# A nanobody and a tryptophan-bearing loop

A tryptophan, set in a loop between helices, was the largest side chain on one patch of the target, a transcriptional regulator. Around it lay small, aliphatic and acidic residues.

The target sequence was: MDVFEAVAEPSRRILLDALAGGEWTAGDLVATLPGLTQPTVSRHLRVLRDVGLVDVRPDAQRRIYALRAHGLAEIDQWIDPYRHFWNDHLDALERHLARTQTRHDIKDAE

The starting binder, a nanobody (VHH), was: QVQLVESGGGLVQVGGSLRLSCVVSGSFDGVGLLGWYRQAPGKRREMVADINPGGSALYAGSVKGRFTISRDNAKKTSYLQMNNVKPEDTGVYYCRLIYKEIYWGQGTQVTVSS

Backbone model:
């Protein structure tokens, strides 16, 4: 499984969004995200770790999950030429608020 | 449908305090990751604080020790207590909720004057 396949799953994108703000334990993530069971969260975190999007470290008796800064480099490099094309057509909409091309929805980052 | 409404923004002097509130309405059961983000003119929107339903909180380094996020799950409300504010805290503060989807409020302006 590559990084593109890993981010295609909606539950994994939600986990990445939670981790974009900071570090959490698996239990914190389960408690935060409705509809996800602990086995499901653990499976998703393992996939995200295996493709290099998430790191885990021990902290006392806990395991702490964090976004891995370089894990998205392949997606960023792939999307870059499309971002320039897209920005040329969407300059009037560069206030990237609602639905247009947030950084997380295959949208541009400027 | 879930809607987020911020309040409590305004003008505050350097070193002062301000409390922001975010009320979540609609199909929301009080579970989910509540947070505050901010955007200064010409800058990217940045994380300020997140809080999970159990009360565990994370803070940006620039506000740690000065700001406190809290939540009242029964009232479906998140609070941001801003103490010892600095000029760099000026910006539009957005409430954010991760609950099956990501929801954003409309924002409330905070202006720190010297």
């Amino acid at each position: 499984m590559d990084v593109f396949e890993a981010v295609a799953e909606p539950s994994r994108r939600i986990l990445l969004d939670a981790l974009a703000g900071g570090e959490w334990t698996a239990g914190d993530l389960v408690a935060t995200l409705p509809g996800l069971t602990q086995p499901t969260v653990s499976r998703h975190l393992r996939v995200l770790r295996d493709v290099g999007l998430v790191d885990v470290r021990p902290d006392a008796q806990r395991r702490i999950y964090a976004l891995r800064a370089h894990g998205l480099a392949e997606i960023d490099q792939w999307i870059d030429p499309y971002r320039h094309f897209w920005n040329d057509h969407l300059d009037a909409l560069e206030r990237h608020l609602a639905r247009t091309q947030t950084r997380h929805d295959i949208k541009d980052a400027e | 449908q879930v809607q987020l409404v911020e309040s409590g923004g305004g003008l505050v002097q350097v070193g002062g305090s301000l409390r922001l509130s975010c009320v979540v309405s609609g199909s929301f059961d009080g579970v989910g990751l509540l947070g505050w983000y901010r955007q200064a003119p010409g800058k990217r929107r940045e994380m300020v604080a997140d809080i999970n339903p159990g009360g565990s909180a994370l803070y940006a380094g620039s506000v740690k020790g000065r700001f406190t996020i809290s939540r009242d799950n029964a009232k479906k409300t998140s609070y941001l207590q801003m103490n010892n504010v600095k000029p760099e805290d000026t910006g539009v503060y957005y409430c954010r909720l991760i609950y099956k989807e990501i929801y954003w409020g409309q924002g409330t302006q905070v202006t720190v004057s010297s």

Every structure and binding outcome described here was computed, not measured. Each candidate was made by swapping residues in the running best, initially the starting design. Numbering is sequential along each chain rather than by an antibody scheme, and CDR1, CDR2 and CDR3 are the binder's recognition loops.

## G32F

Predicted affinity diminished with G32F versus the running best. The swap put an aromatic ring on a flexible CDR1 glycine. Neither version could be placed reliably on the target, so contacts offered no explanation.

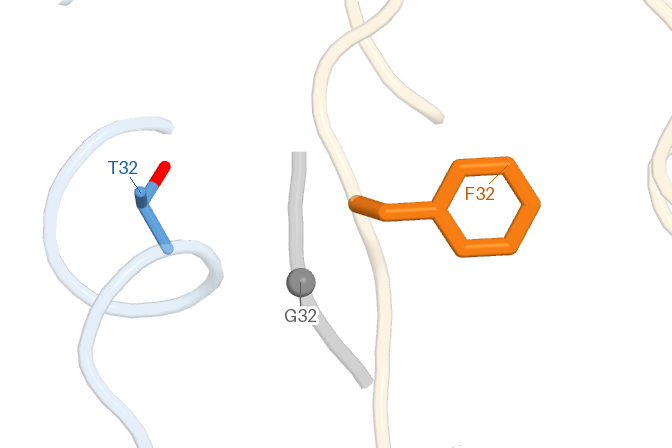
G32F is shown near target Thr32, with the old residue gray, the new one orange and the target blue. In every panel, a dashed line is a polar contact in that particular model; some don't hold up in repeat predictions, and the text doesn't count them.

## I102E

With I102E engineered into CDR3, the target was expected to find the binder a looser partner. A hydrophobic side chain became a carboxylate, which is costly to bury, but the binding geometry was too uncertain to establish that cause.

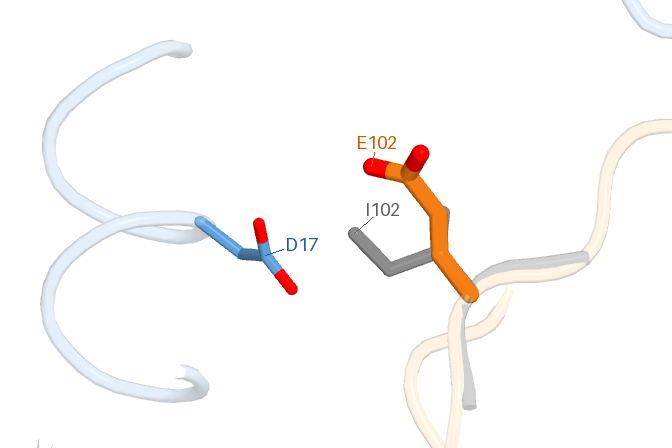
I102E appears with target Asp17, the old binder laid onto the new pose.

## I98T

Against the running best, I98T likely lost on predicted binding. Threonine kept the branched shape of this CDR3 residue while making it smaller and more polar. No dependable contacts were available for either form.

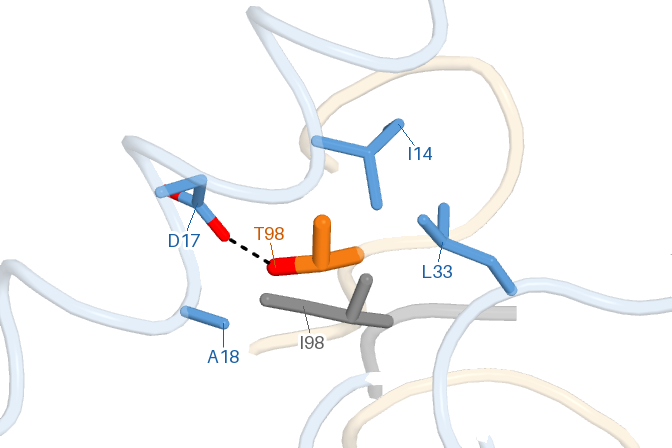
I98T is shown among target Ile14, Asp17, Ala18 and Leu33.

## S56D and Y99I

The computed binding of the S56D/Y99I candidate was judged about equivalent to the running best. An added charge in CDR2 and a lost ring in CDR3 left the pose unresolved, and neither swap was kept.

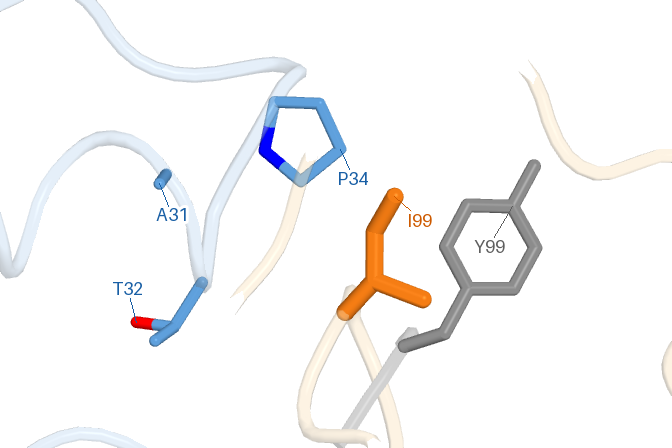
Y99I appears with target Ala31, Thr32 and Pro34.

## L33V and R96I

With L33V and R96I, modelled affinity fell below the running best. One shortened a hydrophobic CDR1 side chain and the other removed a positive charge from CDR3. Without a trustworthy pose, the loss went unexplained.

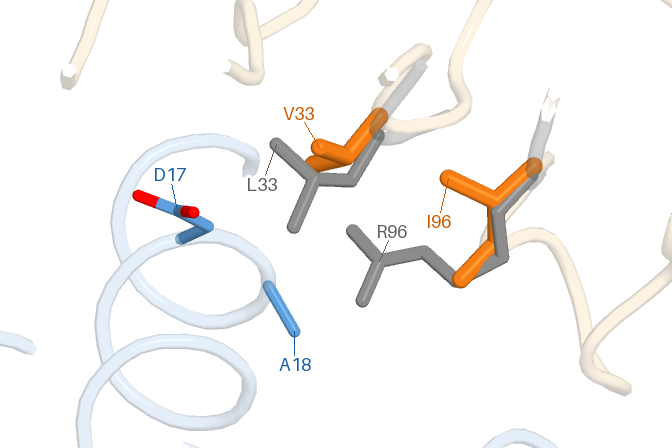
L33V and R96I appear with target Asp17 and Ala18, the old binder laid onto the new pose.

## D50Y and Y99R

Introducing D50Y and Y99R was predicted to give the target a looser partner. CDR2 traded an acid for a ring, and CDR3 a ring for a base. The binder's placement remained uncertain.

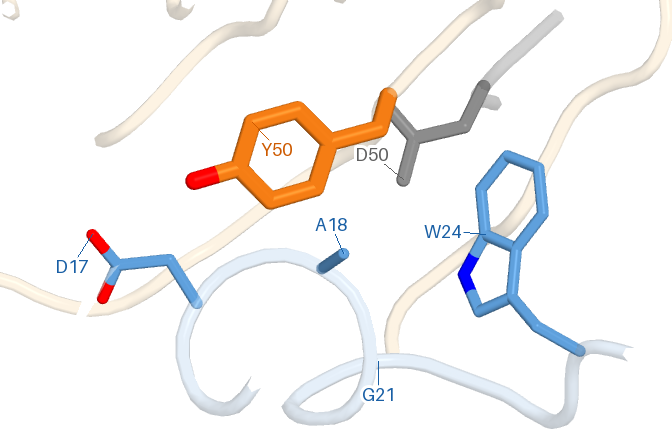
D50Y is shown with target Asp17, Ala18, Gly21 and Trp24.

## G32Q and L58W

G32Q with L58W likely lost to the running best on computed binding. The swaps added bulk to CDR1 and CDR2 without producing an interface definite enough to interpret.

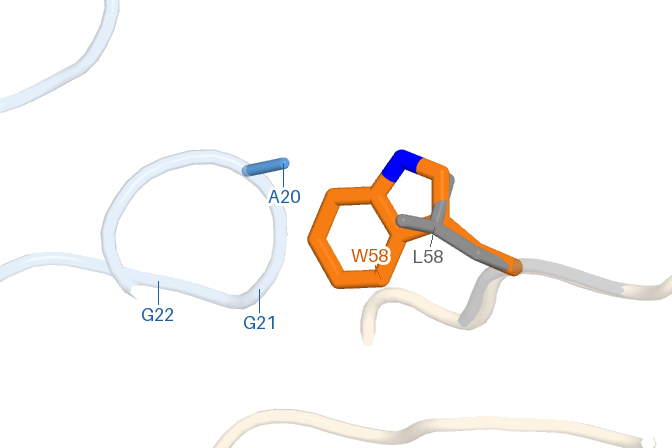
L58W appears with target Ala20, Gly21 and Gly22, the old binder laid onto the new pose.

## K100R

The K100R candidate was judged roughly equal to the running best in predicted binding. The new CDR3 arginine preserved the positive charge and rested against target Pro34, whereas the lysine version had no reliable placement. That contact brought no clear gain, and the starting design remained the running best.

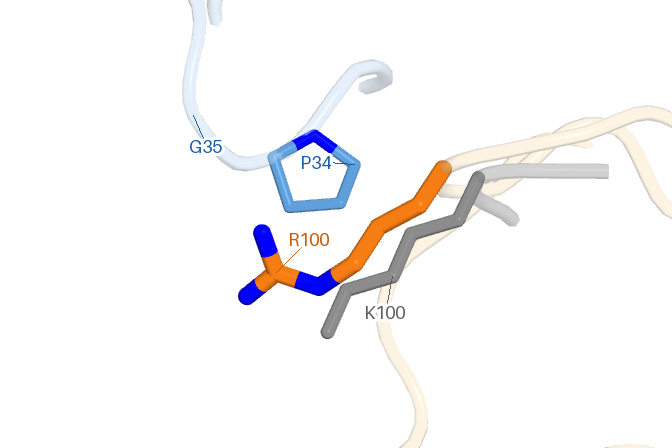
K100R is shown beside target Pro34 and Gly35.

## V31A and L58I

Predicted affinity improved over the running best with V31A and L58I, and both were carried forward. A defined pose emerged in which Ile58 of CDR2 lay against target Gly22 and Trp24, while the binder's Ala31 in CDR1 only grazed the target's Ala31.

Glycine leaves its backbone accessible and tryptophan offers a broad nonpolar face, so isoleucine, branched close to the main chain, may have fitted this loop better than leucine. Trimming the valine could also have eased the approach. The two effects were not separated.

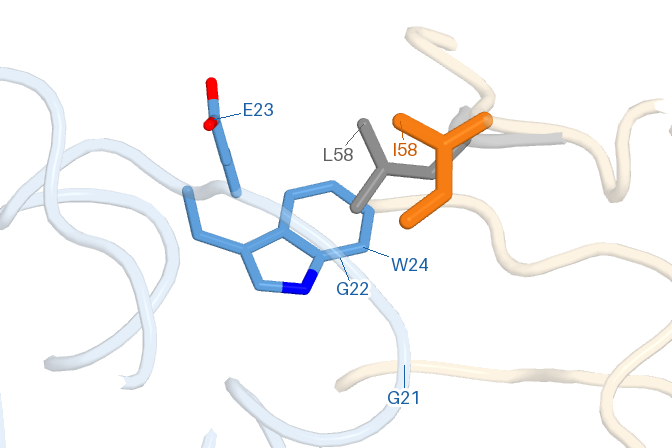
L58I appears with target Gly21, Gly22, Glu23 and Trp24.

## K100M and E101L

With K100M and E101L in CDR3, the target was expected to find the binder a looser partner. Lys100 had contacted target Pro34 and formed a backbone-to-backbone hydrogen bond with target Thr32. Methionine kept only the proline contact, while Leu101, like the glutamate before it, merely brushed target Ile14.

The backbone bond between binder Gly32 and target Ala31 also disappeared. The greasier loop had apparently disturbed main-chain pairing without finding new packing.

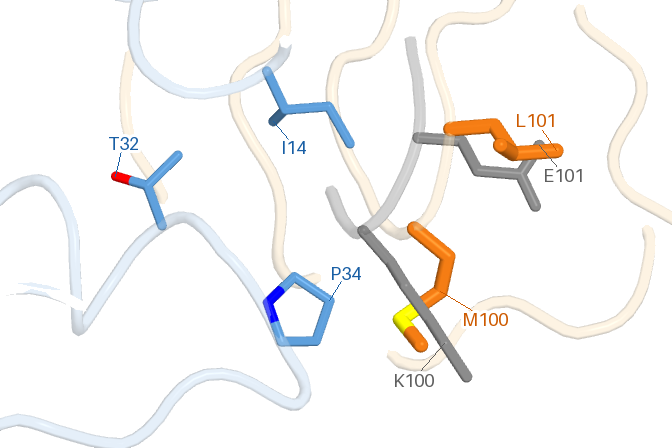
K100M and E101L are shown with target Ile14, Thr32 and Pro34.

## I51L and R96G

Against the running best, I51L with R96G likely lost heavily on predicted binding. Ile51 in CDR2 had scarcely reached target Trp24, and Arg96 in CDR3 had only skimmed target Asp17, yet the candidate lacked a dependable pose. Such slight contacts did not explain the drop, though either residue might have supported the binder's own shape.

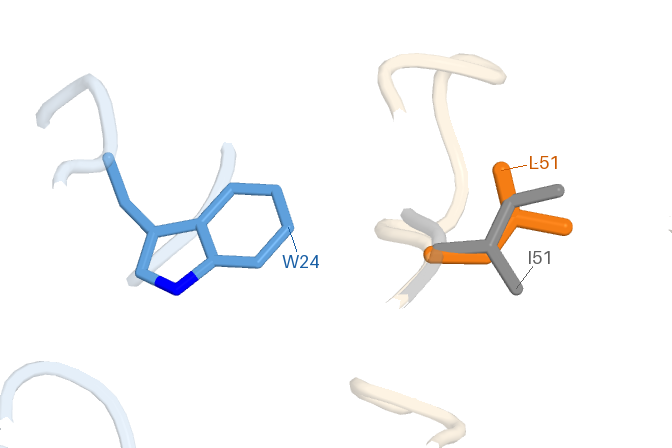
I51L appears with target Trp24, the candidate laid onto the earlier pose.

## D50Y and Y99F

The modelled binding of the D50Y/Y99F candidate was judged far worse than the running best. Binder Asp50 had lain against target Trp24, and binder Tyr99 against target Pro34, but afterwards the placement became uncertain. A bulky tyrosine at position 50 may have crowded the tryptophan, although loss of the hydroxyl at 99 could also have mattered.

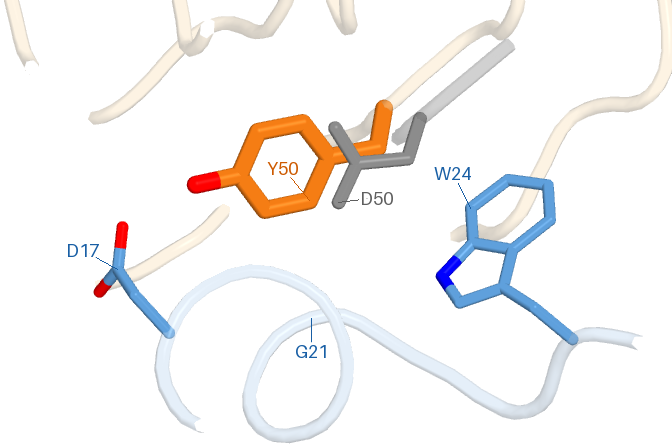
D50Y is shown with target Asp17, Gly21 and Trp24.

## G32A and P53G

Computed affinity diminished sharply with G32A and P53G. Both positions had engaged target Ala31, binder Gly32 through a backbone hydrogen bond and Pro53 of CDR2 through packing. No reliable pose survived. Glycine permits unusual backbone angles and proline restricts motion, so either swap could have reshaped a loop at this shared contact.

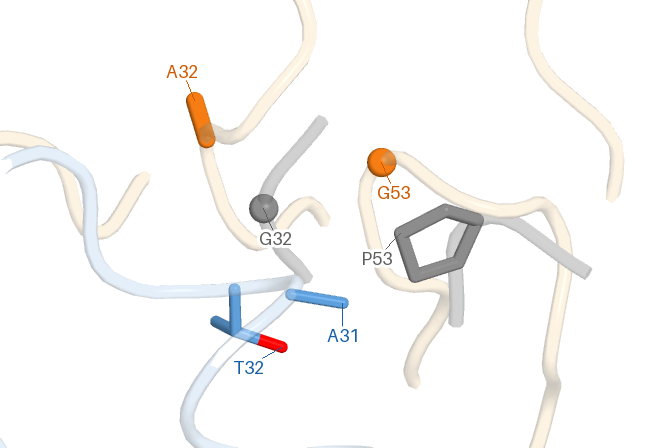
G32A and P53G appear with target Ala31 and Thr32.

## R96K and Y99L

Building R96K and Y99L into CDR3 was predicted to make the binder a looser partner. Locally little changed: position 96 still grazed target Asp17, and position 99 still met target Pro34.

Elsewhere, binder Gly32 switched its backbone bond from target Ala31 to Thr32, and binder Ala31 and Pro53 gained contacts with target Pro34 and Thr32, respectively. Binder Asp50 left target Trp24, and binder Asn52 lost its hydrogen bond to target Asp28. The interface seemed to have slipped, with the new contacts failing to repay the old.

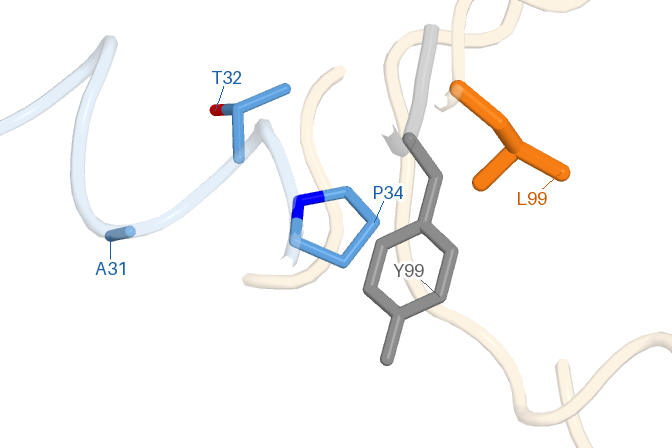
Y99L is shown with target Ala31, Thr32 and Pro34.

## Y99L and E101Q

Y99L with E101Q likely lost to the running best on modelled binding. The contact of binder Tyr99 with target Pro34, and the faint one of binder Glu101 with target Ile14, gave way to an unresolved pose. Aromatic rings often stack well on proline, which might explain why both Y99L candidates suffered, but that swap was never tested alone.

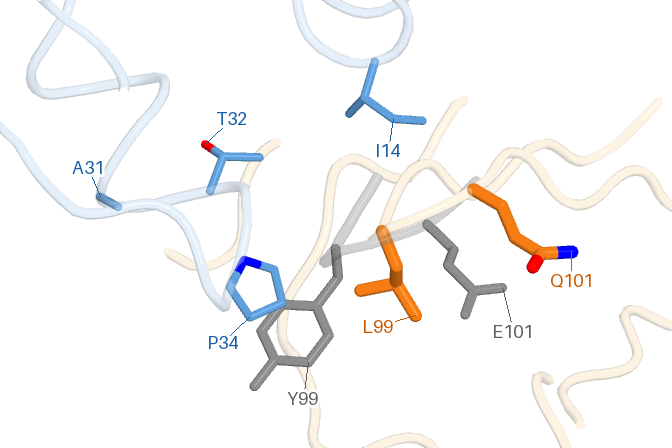
Y99L and E101Q appear with target Ile14, Ala31, Thr32 and Pro34.

## N52A

The predicted binding of the N52A candidate was judged far better, and it became the running best. Asn52 in CDR2 had touched and hydrogen-bonded to target Asp28. Alanine gave up the bond, kept the packing and gained contact with target Trp24, while binder Ile102 lost its contact with target Ile14.

Here the gain belonged to a single swap. A surface hydrogen bond competes with water and may be worth little, so a small methyl group that let CDR2 settle against the tryptophan was plausibly the better bargain.

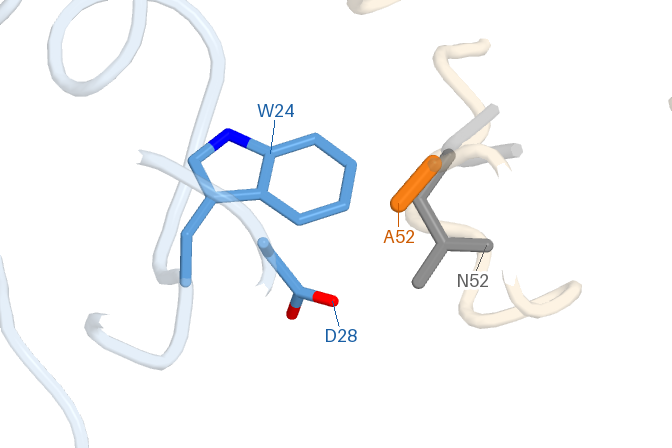
N52A is shown with target Trp24 and Asp28.

## I58L and I98M

With I58L and I98M, predicted affinity fell far below the running best. Binder Ile58 had covered target Gly22 and Trp24, and binder Ile98 had nestled against target Asp17, Ala18 and Thr32. The candidate could no longer be placed with confidence. Both swaps removed branching next to the backbone, suggesting that shape mattered beyond hydrophobicity at one or both positions.

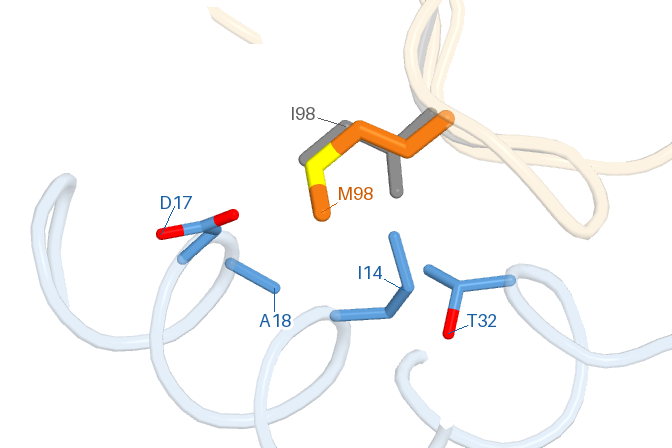
I98M appears among target Ile14, Asp17, Ala18 and Thr32.

## K100G and E101A

With K100G and E101A in CDR3, the target was expected to find the binder a tighter partner, and both swaps were kept. Gly100 surrendered the lysine's contact with target Pro34 but retained the backbone bond to target Thr32. Ala101 stayed at the fringe of target Ile14.

K100M with E101L had removed the same charges and fared worse. Small size or backbone freedom therefore seemed a likelier explanation than charge removal alone, although neither swap could be credited separately.

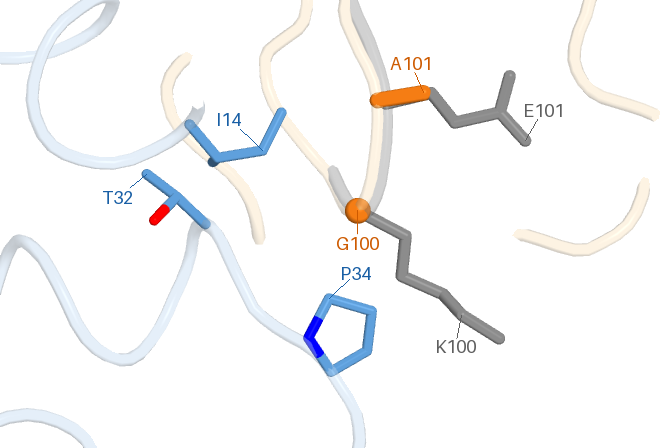
K100G and E101A are shown with target Ile14, Thr32 and Pro34.

## G32K and P53S

Against the running best, G32K with P53S likely lost by a wide margin on computed binding. The backbone bond from binder Gly32 and the packing from binder Pro53, both to target Ala31, vanished as the nanobody adopted a different pose. Its Ser53 now formed hydrogen bonds to target Asp17, which its Lys32 only brushed. These polar contacts apparently could not replace the earlier fit.

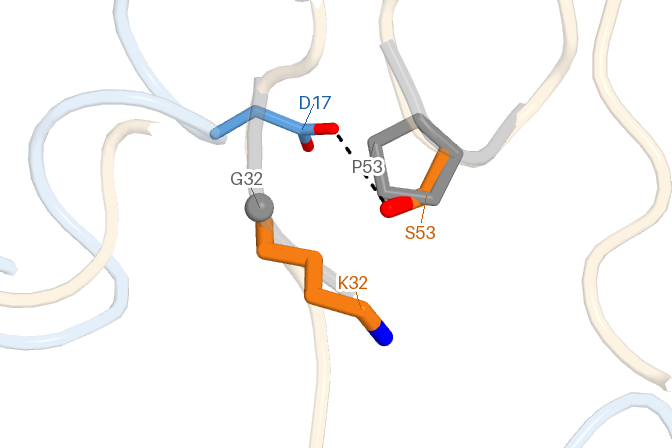
P53S and G32K appear with target Asp17, the old binder laid onto the new pose.

## The resulting design

The overall best carried V31A, N52A, L58I, K100G and E101A. It had a confidently modelled interface and was predicted to bind far better than the starting design.

Its sequence was: QVQLVESGGGLVQVGGSLRLSCVVSGSFDGAGLLGWYRQAPGKRREMVADIAPGGSAIYAGSVKGRFTISRDNAKKTSYLQMNNVKPEDTGVYYCRLIYGAIYWGQGTQVTVSS

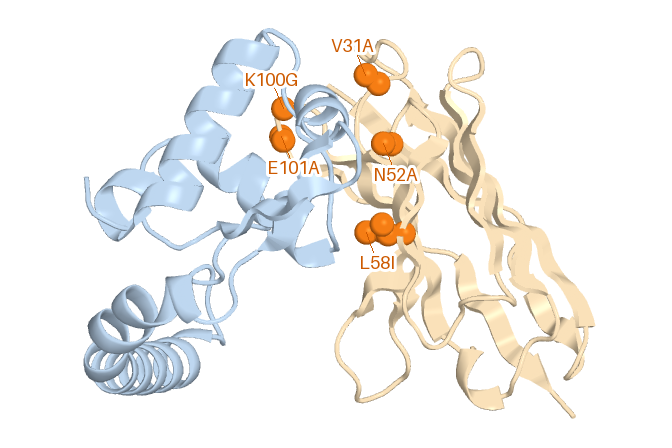
The whole final complex is shown with the target pale blue, the binder pale orange and the side chains that differ from the start as orange spheres.

## What the target favored

The predictions favored close packing around target Trp24, supplied by binder Leu33, Asp50, Ala52 and Ile58. The clearest preference was for small, nonpolar alanine over asparagine at position 52. Branched isoleucines appeared to suit position 58, against the target's loop, and position 98, against target Ala18 and Thr32. The binder's aromatic Tyr99 met target Pro34, and its aliphatic Ile102 lay against target Asp17.

The models also favored main-chain pairing, from binder Gly32 to target Ala31 and from binder Gly100 to target Thr32, with binder Pro53 packed beside the former and a small residue at position 101.

They argued against any of the side chains tried at binder position 32, bulk at 50, loss of proline at 53, polar swaps at 98 or 102, and long hydrophobic residues at 100 and 101. Candidates replacing binder Arg96 also fared poorly despite its slight contact. Many of these cautions came from paired swaps or uncertain poses, but together they pointed to preserving loop shape and a snug fit ahead of adding side-chain hydrogen bonds.